Q: An aspartate in a loop of the target, twitching motility protein PilT from Gammaproteobacteria, is ringed by basic and polar side chains from my starting antibody Fv.

The target is: MKRLLLDTHALLWWLIDDACLGANAKRQIADPSNAVYVSAASIWEISIKQALGKLTLPEDIFTIIEAEDFLPLPMDAFHCQQAGQLPPHHQDPFDRMLIAQAQAEGLTLISADAVFPQYGIRVADARR

The starting design is: VH: EVQLVQSGAEVKKPGESLKISCKGSGYRSSMRIIGWVRQMPGKGLEWMGIIFPYNSNTRYSPSFQGQVTISADKSISTAYLQWSSLKASDTAMYYCARSRSVLPLLAKFNYWGQGTLVTVSS VL: QSVLTQPPSVSGAPGQRVTISCTGSSSNIGAGAEVHWYQQLPGTAPKLLIYGDNNRPSGVPDRFSGSKSGTSASLAITGLQSEDEADYYCQSVDSSTGYLVFGGGTKLTVL

The two are predicted to dock like this:
């Protein structure tokens, strides 16, 4: 049993069956013995990008996400504090939150971002 | 593993009603998009329509609009295809298929049911 | 008539290369819509063979490949085997209507 956290791109690639999501990553997400988490930070990022016109998604994308067999991961004050204290390898606040949550909750992050392993967290490559 | 299991073969007369089913299992995601495809004897594949079970929205091929009703019950992961009045020209194999994409413009059918043979004759 | 045009049949000897064409229009393939390919073995349901123009699902041998140019797409099969004898269908989406469109199918015969 693995405890997986999807970064925002991996979540979207999973939902639209995008070829960027690798076969190994798909197998891990599809495995019912694994716990798959979606952070409130990813929900927030999608909401902002959709409002800015940077994502072309159905207007009911959040209802679609709720229909998936994912575990919601709320943000708490500890996550927020830890995200602010991270070394400055990454500047994106949404990604910093995901890193902090992966550290605090002991989650393996599914991501294609080459910077995330520099934080010493477990990262599964989303493209493989 | 992922399976789409369709209801069994049907032998009907013109004018009768019919509702056939397609039950999905083995996937941890939602039903996503379910499509129906007709294959007349010795002919190719014809797209009939798709349904988004999470909101029950449907999209029909122009050739099938008003000819059939596509519906779903997401609580039992089942999609349906139904006729109010069958015609002999409805004799065909009917497949359900599932797209993993939630976007209709990216729809492709990753998984297919085994097919339901419908025979309509006097 | 099918919206995407495929040859009704193609044939090849074992070990040879065959191609199956799929010709669309400016509103589907020509607008950049993805092309998917299905294999239907005799007496069975179709199965996804190639998606997103040239991607293979797990379990599909690399002797199957796809390509797309202009308003047309092509499925190539190398190292032809008797088990490849099947009907092959291309599929896309019309960008203006959002309707799914299929080719008429191509029967592949292995000599």
């Amino acid at each position: 049993m693995k405890r997986l956290l999807l970064d925002t791109h991996a979540l979207l690639w999973w939902l639209i069956d995008d070829a960027c999501l690798g076969a190994n990553a798909k197998r891990q997400i599809a495995d019912p013995s694994n716990a798959v988490y979606v952070s409130a930070a990813s929900i927030w990022e999608i909401s902002i990008k959709q409002a800015l016109g940077k994502l072309t998604l159905p207007e009911d994308i959040f209802t679609i996400i709720e229909a998936e067999d994912f575990l919601p991961l709320p943000m708490d004050a500890f996550h927020c504090q830890q995200a602010g204290q991270l070394p400055p390898h990454h500047q994106d606040p949404f990604d910093r939150m995901l890193i902090a949550q992966a550290q605090a909750e002991g989650l393996t992050l599914i991501s294609a971002d080459a910077v995330f392993p520099q934080y010493g967290i477990r990262v599964a490559d989303a493209r493989r | 593993e992922v399976q789409l299991v369709q209801s069994g073969a049907e032998v009907k007369k013109p004018g009768e009603s019919l509702k056939i089913s397609c039950k999905g299992s083995g996937y941890r995601s939602s039903m996503r998009i379910i499509g129906w495809v007709r294959q007349m004897p010795g002919k190719g594949l014809e797209w009939m329509g798709i349904i988004f079970p999470y909101n029950s929205n449907t999209r029909y091929s122009p050739s099938f609009q008003g000819q059939v009703t596509i519906s779903a019950d997401k609580s039992i992961s089942t999609a349906y295809l139904q006729w109010s009045s069958l015609k002999a020209s409805d004799t065909a194999m009917y497949y359900c298929a599932r797209s993993r994409s939630v976007l209709p413009l990216l729809a492709k059918f990753n998984y297919w049911g085994q097919g339901t043979l419908v025979t309509v004759s006097s | 008539q099918s919206v995407l045009t495929q040859p009704p049949s193609v044939s090849g000897a074992p070990g040879q290369r065959v191609t199956i064409s799929c010709t669309g229009s400016s509103s589907n393939i020509g607008a950049g819509a993805e092309v998917h390919w299905y294999q239907q073995l005799p007496g069975t349901a179709p199965k996804l063979l190639i998606y997103g123009d040239n991607n293979r699902p797990s379990g599909v041998p690399d002797r199957f490949s796809g390509s797309k140019s202009g308003t047309s797409a092509s499925l190539a099969i190398t190292g032809l085997q008797s088990e490849d004898e099947a009907d092959y269908y291309c599929q896309s989406v019309d960008s203006s209507t959002g309707y799914l469109v299929f080719g008429g199918g191509t029967k592949l015969t292995v000599l």

How should I read the results?

A: Every structure here is computed, and every verdict on binding comes from a prediction about the interface, with nothing measured. H: and L: mark the binder's heavy and light chains, and target residues have no prefix. Numbering runs sequentially along each chain.

Q: The first step is H:R28H, H:S30H and H:R32M, in CDR-H1. What happens?

A: H:Arg28 forms a salt bridge with Asp69 and hydrogen-bonds to the backbone of Ile29, Asp31 and Asp69. H:Arg32 pairs with Glu68, while H:Ser30 has no steady partner. The variant is predicted to bind far worse and has no reliable pose. Removing positive charge beside this acidic loop is a likely cause.

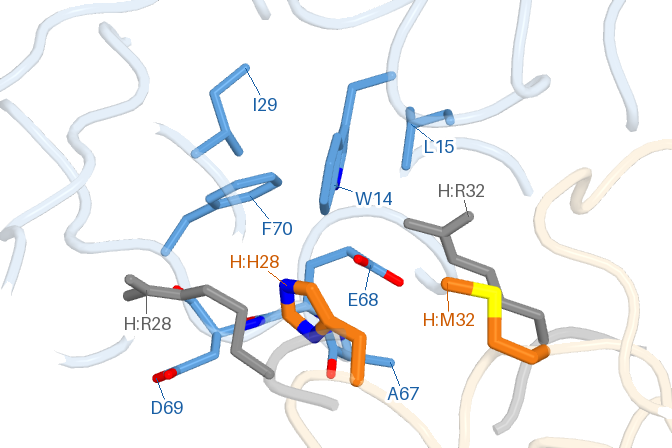
H:R28H and H:R32M are overlaid on the earlier pose near Glu68 and Asp69, with old side chains gray, new ones orange and target residues blue. Only one of the repeated predictions is pictured each time, with dashes for its possible hydrogen bonds; the text follows the consensus of the predictions, so the two can differ.

Q: What about H:R28H with H:R32L?

A: These replace the same partners of Asp69 and Glu68 but leave H:Ser30 alone. Predicted binding is again far worse, with no dependable placement. Losing the arginines together is enough, though their shares cannot be separated.

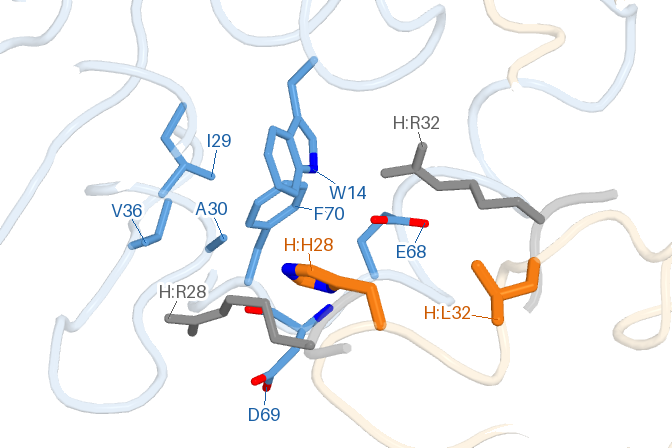
H:R28H and H:R32L are overlaid on the earlier pose near Ile29, Glu68 and Asp69.

Q: And H:S29E with H:S101I?

A: H:Ser29 rests against Glu68, and H:Ser101, in CDR-H3, touches Ile16 and hydrogen-bonds to its backbone. This pair is predicted to bind far worse, and its pose is uncertain. Glutamate may repel Glu68, and isoleucine has no hydroxyl to offer the backbone.

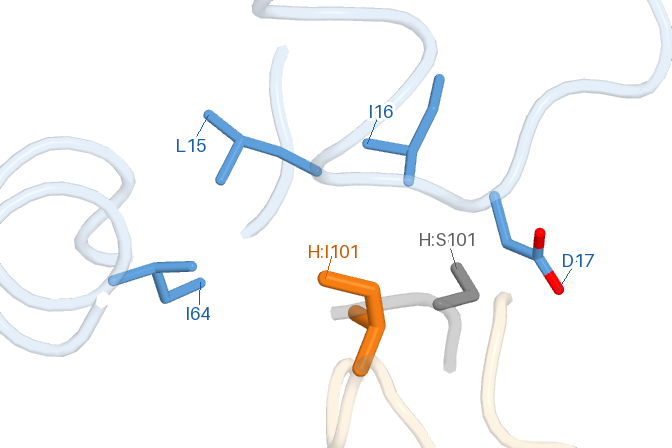
H:S101I is shown beside Leu15, Ile16 and Asp17.

Q: How do H:S29G, H:F52L and H:K108R fare?

A: H:Ser29 lies against Glu68, H:Phe52 in CDR-H2 has no steady contact, and H:Lys108 in CDR-H3 engages the charge and backbone of Asp17, the ringed aspartate. The result is predicted to bind far better and becomes the best design so far. H:Arg108 keeps lysine's contacts, H:Gly29 only grazes Ala67 to Asp69, and H:Leu52 has no steady partner. Arginine may hold Asp17 with better geometry, and glycine may let CDR-H1 settle, but no swap can take sole credit.

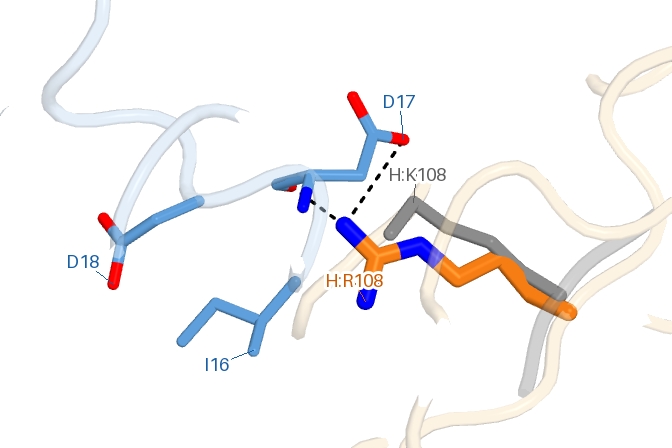
H:K108R is shown with Ile16, Asp17 and Asp18.

Q: From there, what do H:S30R and L:Y51F do?

A: H:Ser30 now touches Ala67 and hydrogen-bonds to Glu68, and the framework residue L:Tyr51 leans on Ala19. The prediction is for worse binding. H:Arg30 pairs with Asp69 instead, L:Phe51 still meets Ala19, and H:Tyr54 loses a hydrogen bond to Asp60. The new salt bridge may not repay the lost hydrogen bonds.

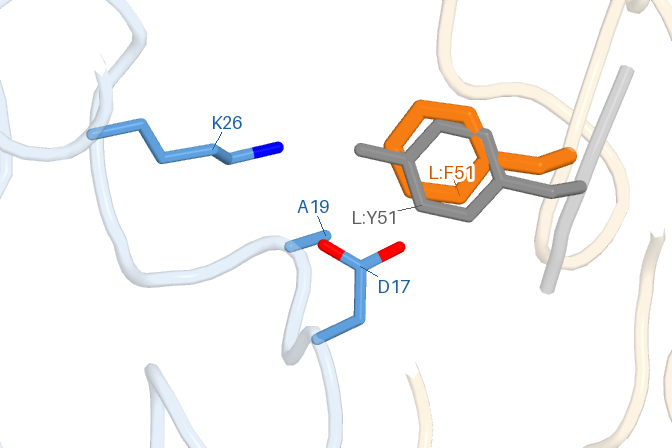
L:Y51F is shown near Asp17, Ala19 and Lys26.

Q: What of H:G29L with H:L106I?

A: H:Gly29 skims the acidic loop, and H:Leu106 in CDR-H3 sits against Ile16. This variant is predicted to bind worse. H:Ile106 keeps that contact, and H:Leu29 just brushes Trp14. Despite some new packing elsewhere, H:Arg28 loses its bond to Asp31 and H:Ser30 its bond to Glu68, suggesting that added bulk shifts CDR-H1.

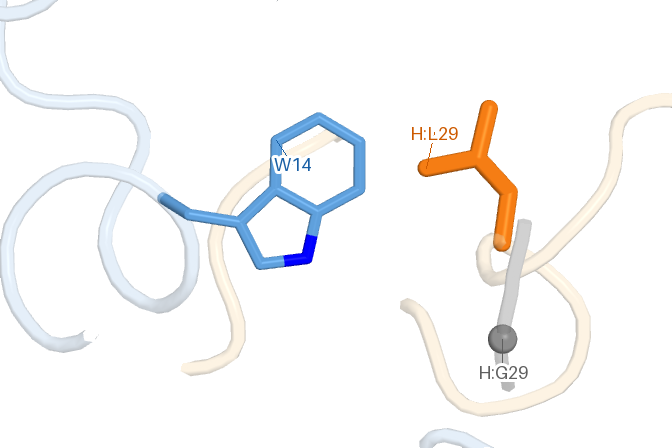
H:G29L is shown near Trp14, with the old binder overlaid on the new pose.

Q: And H:L106Y with L:Y51T?

A: The old residues cover Ile16 and Ala19, respectively. Binding is expected to be worse. H:Tyr106 hardly reaches Ile16 and L:Thr51 has no steady contact, so lost nonpolar packing is a plausible reason.

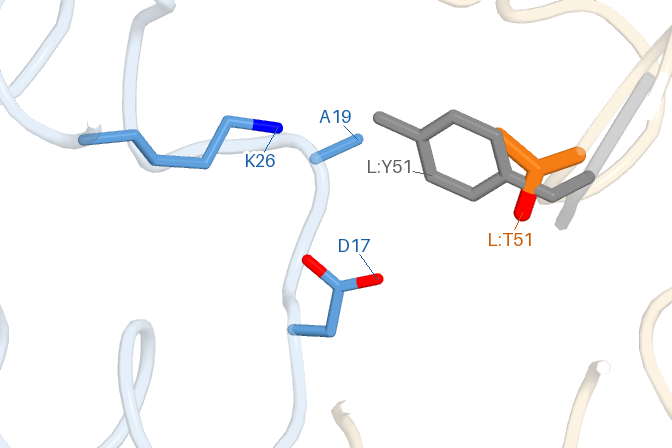
L:Y51T is shown near Asp17, Ala19 and Lys26.

Q: What follows from H:S30H and H:N55T?

A: H:Ser30 meets Ala67 and Glu68, while H:Asn55 in CDR-H2 only grazes Asp60. The pair is predicted to bind worse. H:His30 keeps a hydrogen bond to Glu68, and H:Arg32 gains bonds to the target backbone. However, H:Thr55 now lies against Asp60 and H:Tyr54 loses its hold there, which may outweigh the gains.

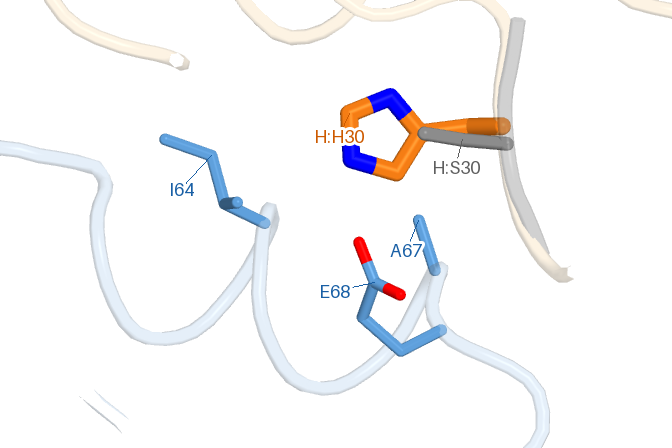
H:S30H is shown with Ile64, Ala67 and Glu68.

Q: The next step is H:P104I with L:G98L. How does it go?

A: Neither old residue, in CDR-H3 and CDR-L3 respectively, steadily touches the target. Predicted binding is better, making this the best design so far. The new side chains also lack steady contacts, though H:Arg28 gains packing against Ala30. The contacts do little to explain this, and a change in loop shape is only a guess.

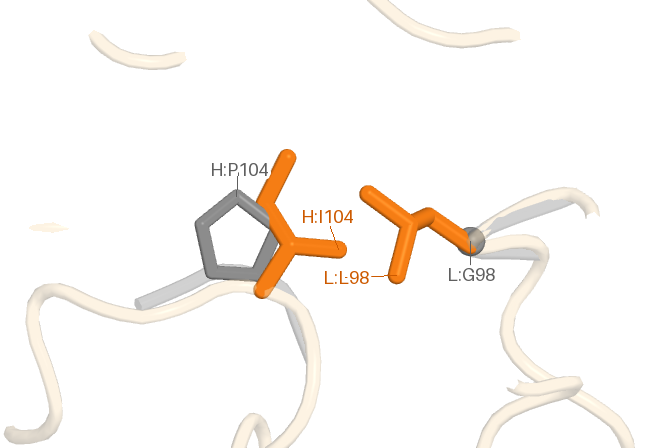
H:P104I and L:G98L are shown, with no target residue close enough to draw.

Q: What about H:A107L and L:S95A, in those same loops?

A: Neither position has a steady target partner. This time the design is predicted to bind worse. The replacements have none either, and H:Leu103 even gains contact with Leu57, so the contacts leave the decline unexplained.

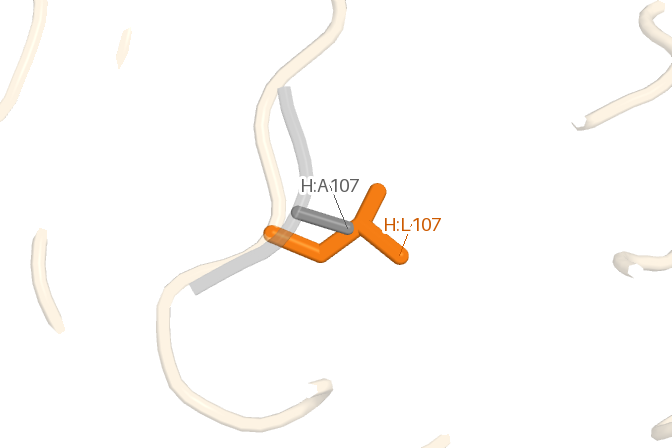
H:A107L is shown, with no target residue within drawing range.

Q: And H:R28L, H:Y54R and H:R108Y together?

A: H:Arg28 pairs with Asp69 and bonds to the backbone of Ile29, Asp31 and Asn34. H:Tyr54 hydrogen-bonds to Asp60 and lies across Thr63 and Ile64, and H:Arg108 grips Asp17. Far worse binding is predicted, with no trustworthy pose. The swaps probably strip polar anchors from several parts of the site at once.

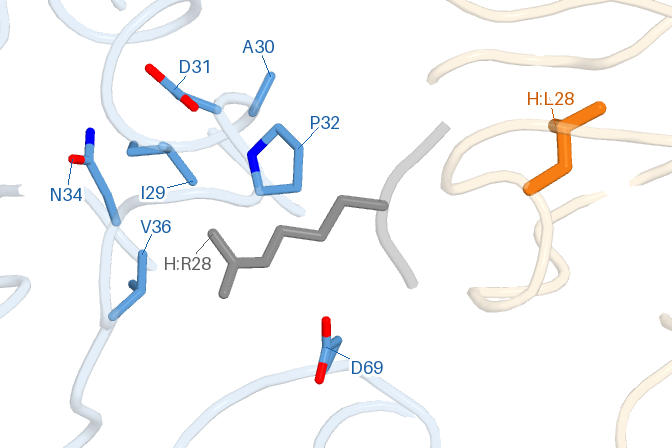
H:R28L is overlaid on the earlier pose near Ile29, Asp31, Asn34 and Asp69.

Q: How about H:R100Q with L:D53N?

A: H:Arg100 in CDR-H3 touches Trp14 and forms a salt bridge with Asp17, while L:Asp53 in CDR-L2 has no steady contact. The variant is predicted to bind about the same and is not carried forward. H:Gln100 keeps only packing against Asp17. That salt bridge seems dispensable here, perhaps because H:Arg108 also supplies one.

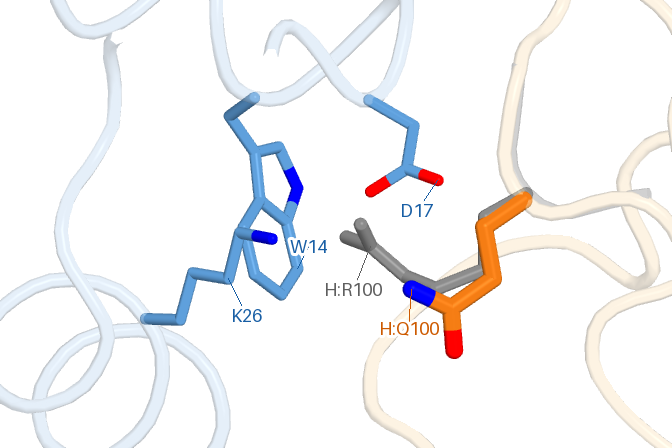
H:R100Q is shown with Trp14, Asp17 and Lys26.

Q: What do H:P53A and H:N57D bring?

A: Both sit in CDR-H2 without steady target contacts. Together they are predicted to bind better, and this becomes the best design so far. Neither new residue engages the target, but H:Ser30 trades its Ala67 contact for a backbone hydrogen bond to Glu68. An indirect adjustment of neighbouring loops may be responsible.

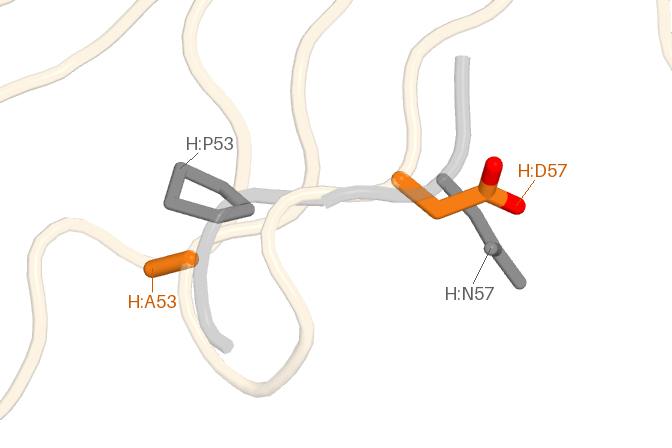
H:P53A and H:N57D are shown, with no target residue near enough to draw.

Q: And H:R100F with H:L106V?

A: H:Arg100 meets Trp14 and Asp17, close to the like charge of Lys26, and H:Leu106 covers Ile16. Predicted binding turns worse. H:Phe100 touches only Asp17, H:Val106 scarcely reaches Ile16, and H:Ser30 loses its new backbone bond. Since glutamine seemed tolerable at H:100, the shorter valine or a poorly fitting ring is a likelier cause than lost charge.

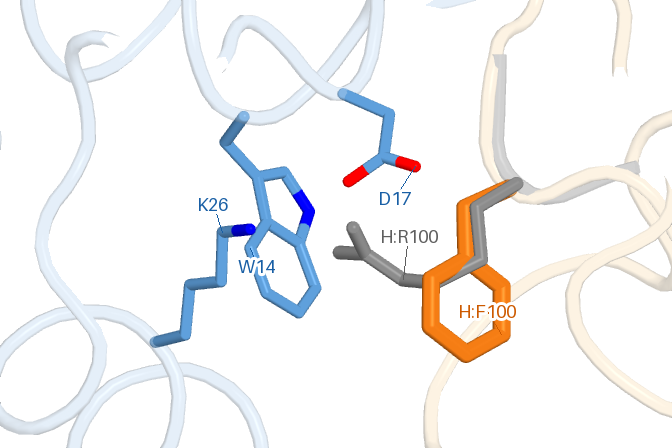
H:R100F is shown with Trp14, Asp17 and Lys26.

Q: What happens with H:R100M, H:S101L and H:V102F?

A: H:Arg100 contacts Trp14 and Asp17, and H:Ser101 bonds to Ile16's backbone. H:Val102 pairs backbone to backbone with Leu15 and nestles against Leu15 and Ile64. The variant is predicted to bind far worse and cannot be placed reliably. Larger side chains at H:101 and H:102 may prevent that close approach.

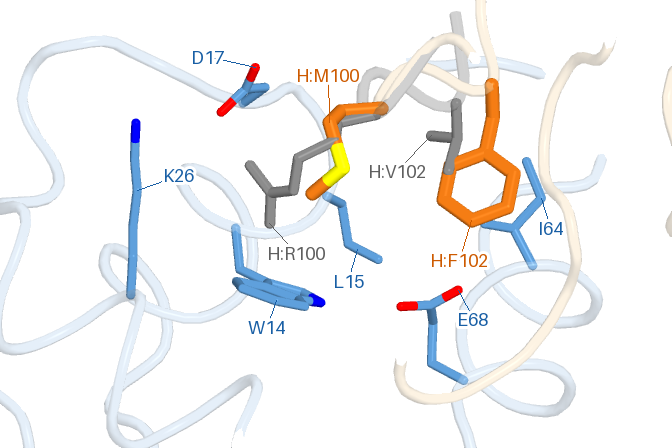
H:V102F and H:R100M are shown near Trp14, Leu15, Asp17 and Ile64.

Q: And H:R28Y with H:Y54I?

A: H:Arg28 links Asp69 with the backbone around Asp31, and H:Tyr54 spans Asp60, Thr63 and Ile64. The prediction is far worse binding. H:Tyr28 lies against Ala30, Asp69 and Phe70 and bonds to Asp69's backbone, while H:Ile54 touches Thr63, Ile64 and Ala67. This packing apparently cannot replace the lost salt bridge and hydrogen bonds.

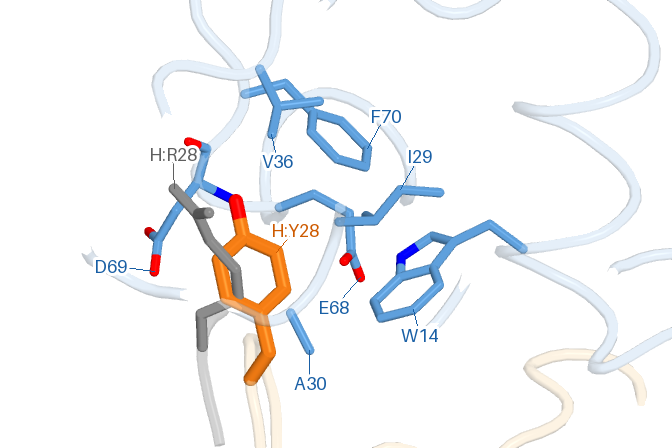
H:R28Y is shown with Ile29, Ala30, Asp69 and Phe70.

Q: Which design is best overall?

A: It carries H:S29G, H:F52L, H:P53A, H:N57D, H:P104I, H:K108R and L:G98L. It is predicted to bind far better than the start, with a confidently modelled interface.

Its sequence is: VH: EVQLVQSGAEVKKPGESLKISCKGSGYRGSMRIIGWVRQMPGKGLEWMGIILAYNSDTRYSPSFQGQVTISADKSISTAYLQWSSLKASDTAMYYCARSRSVLILLARFNYWGQGTLVTVSS VL: QSVLTQPPSVSGAPGQRVTISCTGSSSNIGAGAEVHWYQQLPGTAPKLLIYGDNNRPSGVPDRFSGSKSGTSASLAITGLQSEDEADYYCQSVDSSTLYLVFGGGTKLTVL

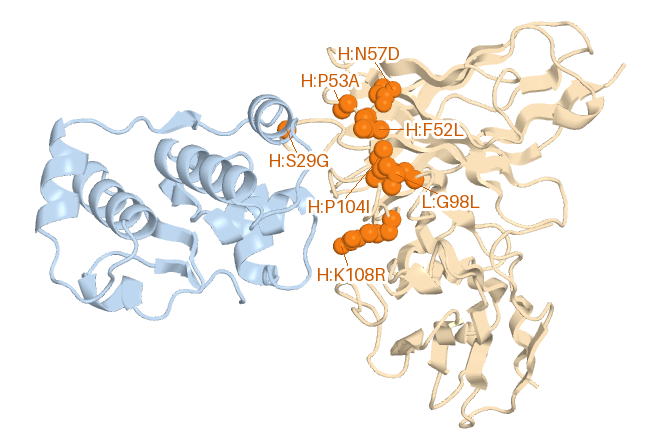
The final complex shows the target in pale blue and the binder in pale orange, with side chains changed from the start as orange spheres.

Q: So what does this target want from a binder?

A: The predictions favor arginines facing its acidic loops: H:Arg28 at Asp69 and the nearby backbone, H:Arg32 at Glu68 and H:Arg108 at Asp17. They favor H:Tyr54, whose hydroxyl and ring suit Asp60 and the adjacent helix. Compact residues suit the close approaches, namely H:Gly29, H:Ser30, H:Ser101 and H:Val102, while H:Leu103 and H:Leu106 cover Ile16 and L:Tyr51 covers Ala19. Charge at H:100 appears optional.

They disfavor removing the anchoring arginines, enlarging the compact positions and loosening the hold on Asp60 or Ile16. Swaps at loop positions without target contacts can move predicted binding either way. Because every step combines swaps, these single-position preferences remain inferences.